# Fitting a minibinder's sheet to a bacterial esterase

A loop proline, flanked by leucines and basic side chains, marks this site on a bacterial esterase. A 78-residue minibinder meets it with a β-sheet. All structures and binding outcomes here are computed, not measured.

Target sequence: MIENEYRFLRRVQFHETDVMGVVHHVNYLKYFEEARVDWLRWAGLESTHFPQADRMLAVLHSQVFHDGPSRFGDELEIRLQTRVLRLKIEFQYVIYKKPENQVIARGSTLHVLLDGDLKPCRPEKRFIDFVEKQKWIETLL

Starting binder: DRVIDLPFYFGGEDVKIDDDGVIEFKINNYTVYVMEDDDDDDDDDDDYLVVIKDDDGDIRVKIISLDDLEKLLKELLQ

The predicted pose of the binder on its target:
């Protein structure tokens, strides 16, 4: 279980589901993105957040494990953890269906930072210092 | 330092190196940025963060070895 206090809550929207009311699998990547963007705000690190930032997170790869279905109207809780690996930034996610806390998806995204000219840049010290204070669970996925 | 010399061997033009060590150069219609992804514990197998921007503004972003970077630069010359 991720041990930080960050929690992102959202409800499954009608346009995210198929005719059976089941969430289409690509939307879990979008839920990860929503949580990642909101996490940057929560952490006070919005300078790395599009569109107001000088810096952008470019995605190198993403991965989703589908552990169970979700449906229109379900309340989902997304928790995430973050680490810095030199130039790379990794997020790992777990999505719970409320109130039972059933895990429905897990995954990861890997990023690098680009500036406004699309040049590579290093994560800032403030970003690194914040991330390194958070516990990283090696076996989450 | 072999990575700094790559633009010259592959006909790179308008070569710039910034204070963070990011190398910028042009090959044909591409703008290329290269930054070393140093491992503090092990420098023998360094990878490079590479961004390639074309005339349409589309980009490719990769982390690759020096050998793969040389292959990529040869591809851009064609």
């Amino acid at each position: 279980m991720i041990e930080n206090e960050y929690r992102f809550l959202r409800r499954v929207q009608f346009h995210e589901t198929d005719v059976m009311g089941v969430v289409h699998h690509v939307n879990y990547l979008k839920y990860f993105e929503e949580a990642r963007v909101d996490w940057l705000r929560w952490a006070g690190l919005e300078s790395t957040h599009f569109p107001q930032a000088d810096r952008m997170l470019a995605v190198l790869h993403s991965q989703v494990f589908h552990d169970g279905p979700s449906r229109f109207g379900d309340e989902l809780e997304i928790r995430l953890q973050t680490r810095v690996l030199r130039l790379k930034i990794e997020f790992q996610y777990v999505i719970y269906k409320k109130p039972e806390n059933q895990v429905i998806a897990r995954g990861s995204t890997l990023h690098v930072l680009l500036d406004g000219d699309l040049k590579p840049c290093r994560p800032e010290k403030r970003f690194i210092d914040f991330v390194e204070k958070q516990k990283w669970i090696e076996t989450l996925l | 330092d072999r990575v700094i010399d790559l633009p010259f061997y592959f006909g790179g033009e308008d070569v710039k190196i910034d204070d963070d060590g990011v190398i910028e150069f042009k090959i044909n219609n591409y703008t290329v940025y290269v930054m070393e992804d140093d491992d503090d514990d092990d420098d023998d197998d360094d990878d490079y963060l590479v961004v390639i921007k074309d005339d349409d503004g589309d980009i490719r972003v990769k982390i690759i070895s020096l050998d793969d970077l040389e292959k990529l630069l040869k591809e851009l010359l064609q």

The proline is the target's Pro120, covered at the outset by binder Tyr33, Met35, Leu49 and Val51. Binder Asp18 and Asp37 form salt bridges with target Lys119 and Arg86, respectively, while the binder's fifth strand lies against target Leu60, Lys88 and Leu118.

## The sheet over target Pro120 and Leu87

The V22L, Y33W and D37E substitutions reduce predicted affinity relative to the start. Binder Leu22 and Trp33 add contacts with target Pro120 and Leu118, respectively, but Glu37 pairs with target Lys88 in place of Arg86. Binder Asp18 also loses its salt bridge and Met35 some packing, which may outweigh the additions.

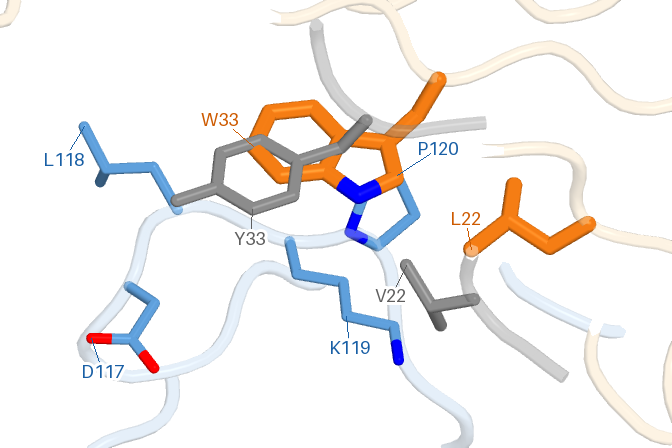
Y33W and V22L beside target Asp117 to Pro120, with old side chains gray, new ones orange and target residues blue. These views use one predicted model apiece and draw its polar contacts as dashes; a bond that most other predictions lack is treated as absent in the text.

For the D18S, V22G and D37Y variant, predicted affinity falls sharply. Both salt-bridging aspartates are gone, as is the valine against target Lys119. Lost charge pairing is plausible, but the binder cannot be placed reliably enough to tell.

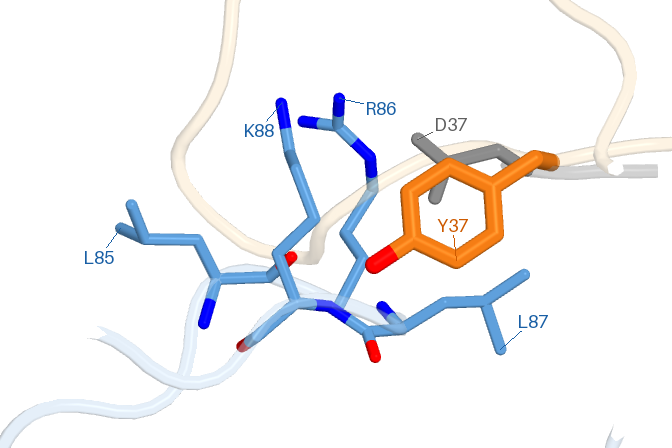
D37Y, laid onto the earlier design's pose, near target Leu85 to Lys88.

With L49V, V51S and I63Y, we'd expect stronger binding than the starting design's. Binder Val49 and Tyr63 keep their predecessors' partners, while Ser51 stays against target Pro120 and adds a hydrogen bond to the Leu118 backbone. That bond may help, though its effect is not isolated. All three substitutions enter the running best.

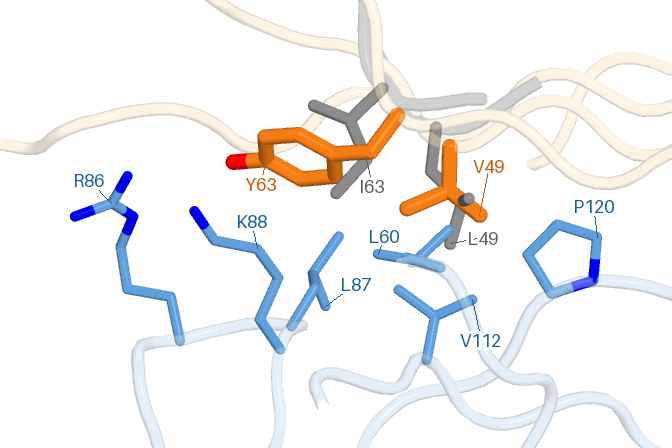
L49V and I63Y with target Leu60, Leu87, Lys88, Val112 and Pro120.

Here M35W, D37W and V49L are examined, and predicted binding is greatly diminished. No trustworthy arrangement of the complex emerges. Leucine was already accommodated at binder position 49, so I suspect the tryptophans, which may crowd target Leu87 where methionine and aspartate fitted.

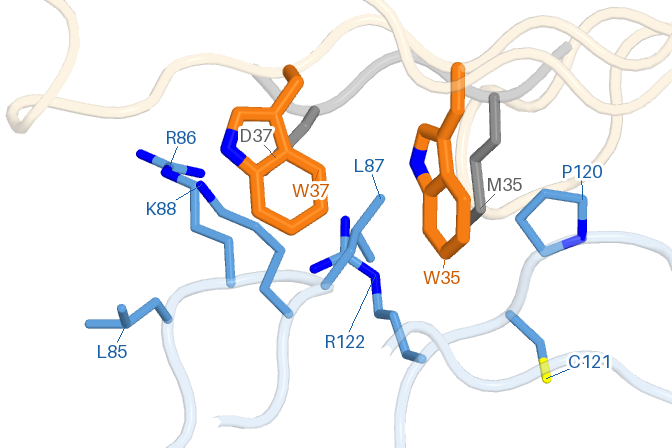
M35W and D37W with target Leu85 to Lys88 and Pro120 to Arg122.

Together, V22Y, D37N and K53L are a large predicted loss for binding. Binder Asn37 still rests against target Arg86 and Leu87, but its neutral amide cannot form the salt bridge. Binder Asp18 also loses its bridge, and Leu53 gives up the lysine's contacts with target Asp117 and Leu118, so the cost may be shared.

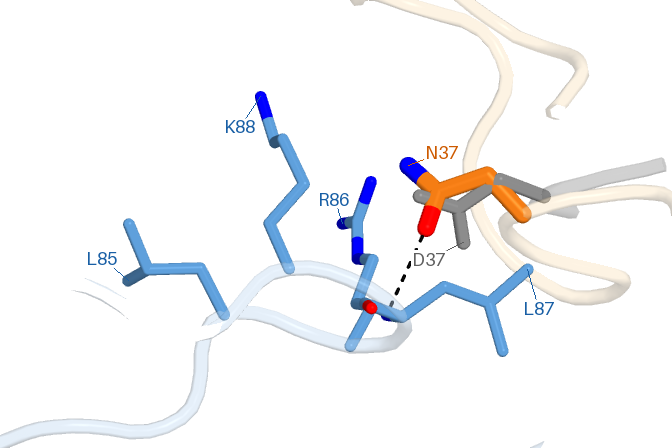
D37N beside target Leu85 to Lys88.

The Y9K, M35L and D47M substitutions enhance predicted affinity and are carried forward. Binder Leu35 touches target Leu87, Pro120, Cys121 and Arg122, just as methionine did. Binder positions 9 and 47 have no persistent target contact before or after, and Val22 loses its packing against target Lys119. The contacts do not explain this gain.

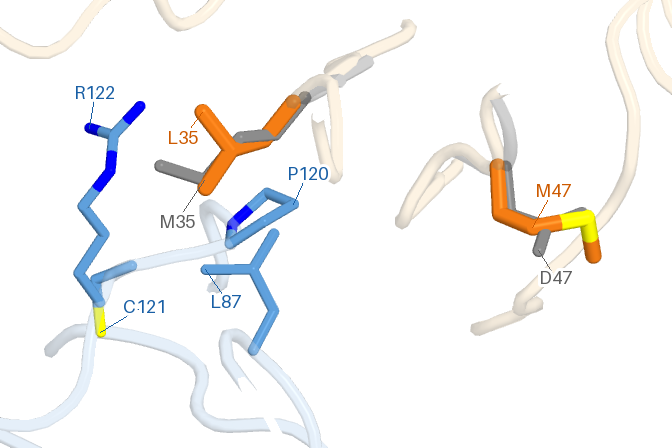
M35L and D47M, shown with target Leu87 and Pro120 to Arg122.

## The fifth strand and the binder's loops

For the D20Q, V61I and Y63E variant, computed affinity drops far below the running best's. Binder Gln20 keeps the backbone hydrogen bond to target Arg122, and Glu63 gains a salt bridge with target Lys88. However, Glu63 leaves target Leu60 and binder Ile61 leaves target Ala58, suggesting that charge pairing is a poor replacement for nonpolar packing here.

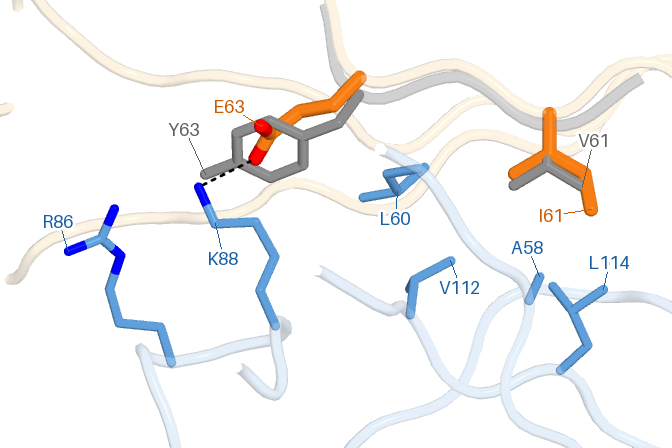
V61I and Y63E with target Ala58, Leu60, Lys88 and Leu114.

With D20Y, V22A and Y63F, we'd expect much weaker binding than the running best's. Binder Phe63 retains target Leu60 and Lys88, and position 22 still only grazes target Pro120. The clearest change is that binder Tyr20 loses the backbone hydrogen bond to target Arg122, although the smaller Ala22 or the missing hydroxyl at 63 could also matter.

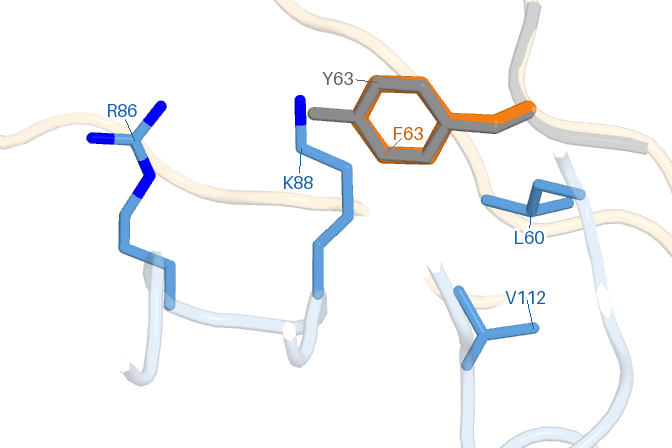
Y63F with target Leu60, Arg86, Lys88 and Val112.

Next come D18E, D37E and S51D, which greatly diminish modelled binding. Binder Glu18 keeps its salt bridge, but Glu37 and Asp39 no longer bridge to target Arg86. Binder Asp51 loses the hydrogen bond to target Leu118 and puts a carboxylate against Pro120, where shedding its water is probably costly.

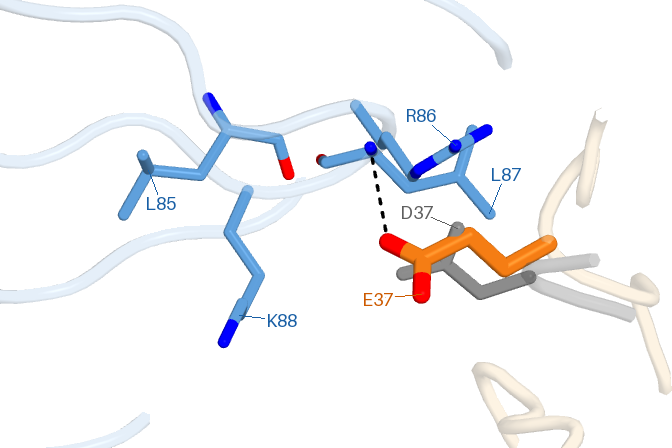
D37E beside target Leu85 to Lys88.

The combination of D20N, S51M and K62E is roughly binding-neutral in the prediction. Binder Met51 trades the hydrogen bond to target Leu118 for packing against that residue, so nonpolar contact may be an adequate substitute. Binder Asn20 preserves the bond to target Arg122, and position 62 stays peripheral. The running best is unchanged.

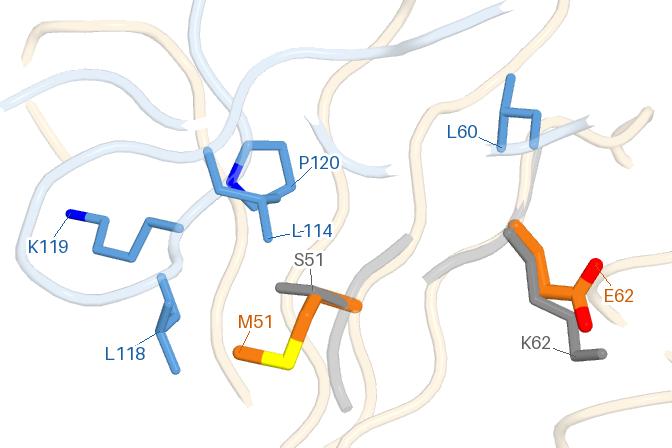
S51M and K62E with target Leu60, Leu114 and Leu118 to Pro120.

The D20N, D38G and K62F substitutions are about neutral for predicted affinity and are not kept. Binder Asp38 had little contact to lose, and Phe62 merely brushes target Leu60, as lysine did. Binder Asn20 again bonds to target Arg122 through its own backbone, which needs no side-chain charge.

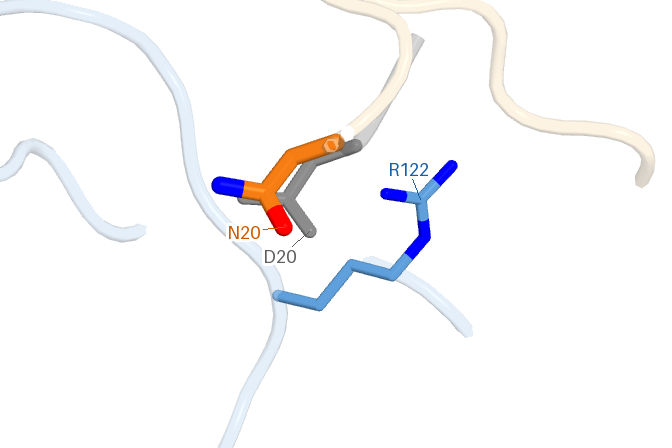
D20N beside target Arg122.

## Around target Leu118

For the K53I, I59V and L77A variant, predicted affinity rises, making it the running best. Binder Ile53 exchanges the lysine's hydrogen bond to the target's Asp117 backbone for packing against Leu118. Binder Val59 still touches that leucine, and position 77 remains off the interface. Better nonpolar cover of the leucine is a reasonable explanation, though the three effects cannot be separated.

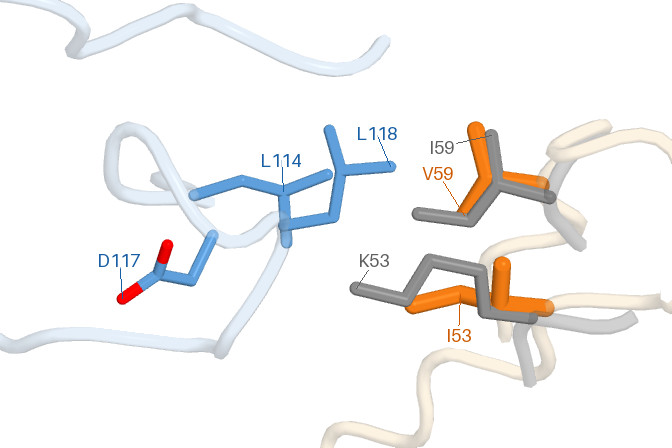
K53I and I59V with target Leu114, Asp117 and Leu118.

With D20K, Y33H and I53V, we'd expect binding on par with the running best's, which stands. Binder Lys20 keeps its backbone bond despite the reversed charge, and His33 takes over the tyrosine's contacts with target Lys119 and Pro120. Binder Val53 still reaches target Leu118, although binder Val59 no longer does.

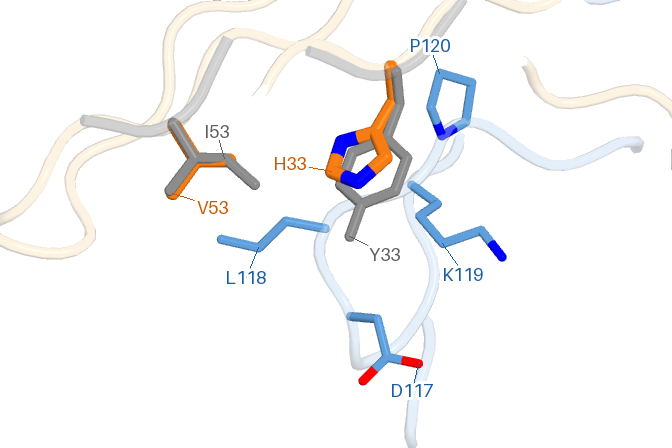
Y33H and I53V beside target Asp117 to Pro120.

## The edge facing target Arg86

Here Y33K, D37E and D39N are examined. Predicted binding is essentially unaffected, and none is kept. Binder Glu37 swaps the salt bridge with target Arg86 for a hydrogen bond to the Leu87 backbone, and binder Asn39 largely withdraws from the arginine. Binder Lys33 leaves target Pro120 but bonds to the Asp117 backbone. These new bonds, with a salt bridge from binder Asp20 to target Lys119, may offset the losses.

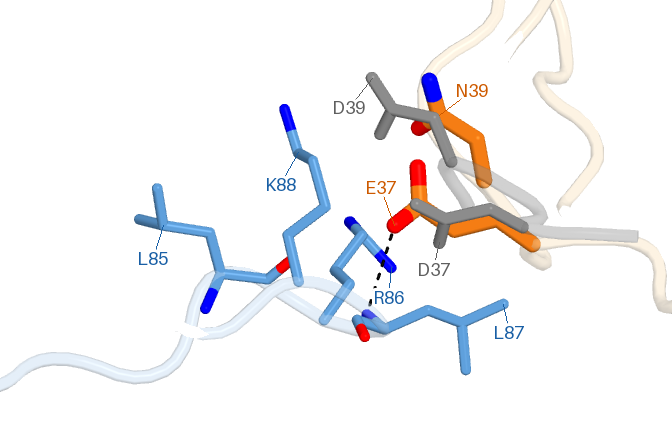
D37E and D39N beside target Leu85 to Lys88.

Together, D18N, L35I and D37T are a large loss for modelled binding. The salt bridges to target Lys119 and Arg86 both disappear. Binder Ile35 retains target Leu87 but loses Pro120, Cys121 and Arg122, perhaps because a β-branched side chain fills this space differently from leucine or methionine.

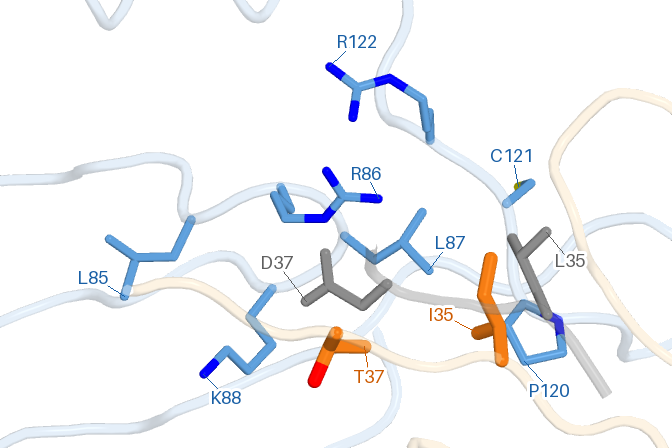
L35I and D37T with target Leu85 to Lys88 and Pro120 to Arg122.

The D37E, D38T and I53W substitutions reduce predicted affinity. Binder Glu37 again gives up its salt bridge, though binder Thr38 and Asp40 pick up polar contacts with target Arg86. Binder Trp53 meets target Leu118, as isoleucine did. Since D37E is tolerated in another combination, the tryptophan's bulk may contribute, but the contacts do not settle it.

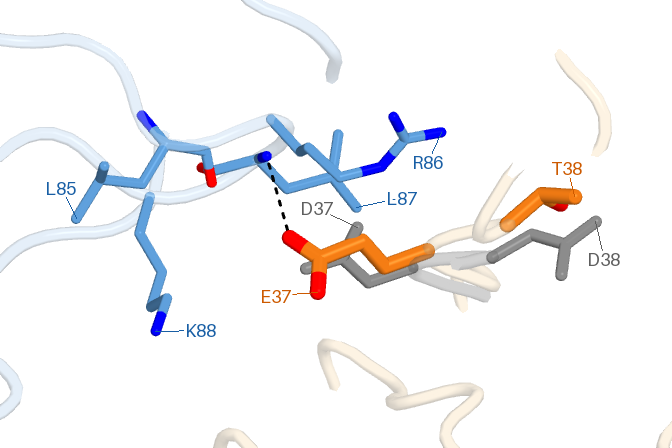
D37E and D38T beside target Leu85 to Lys88.

## The whole interface

The best design overall carries Y9K, M35L, D47M, L49V, V51S, K53I, I59V, I63Y and L77A. It is predicted to bind far better than the start, with a confidently modelled interface.

Final binder: DRVIDLPFKFGGEDVKIDDDGVIEFKINNYTVYVLEDDDDDDDDDDMYVVSIIDDDGDVRVKYISLDDLEKLLKELAQ

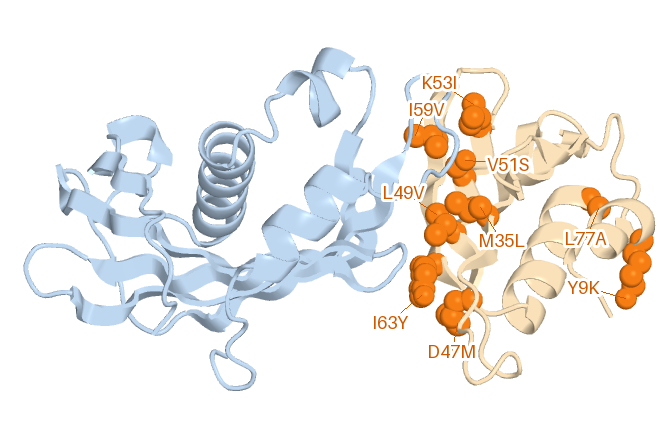
The final complex, with the target pale blue, the binder pale orange and side chains that differ from the start as orange spheres.

The predictions favor a core of modest aliphatic side chains: binder Leu35 and Val49 over target Leu87 and Pro120, binder Ile53 and Val59 against target Leu118, and binder Val61 against target Ala58 and Leu114. Rings flank this core, with binder Tyr33 on target Lys119 and Pro120, and binder Tyr63 on target Leu60 and Lys88. Binder position 51 suits a serine that bonds to the target backbone, though methionine appears tolerated.

At the rim, they favor aspartates at binder positions 18 and 37, facing target Lys119 and Arg86. No design that replaces Asp37 improves predicted binding, although one with glutamate holds level. Binder position 20 works through its backbone and accepts aspartate, asparagine or lysine.

Because every substitution comes in company, the cautions are inferences. The predictions argue against removing the binder's two rim acids, putting tryptophan or isoleucine at 35 or bulky aromatics at 20, 37 or 53, and placing carboxylates at 51 or 63, where the target offers nonpolar surface.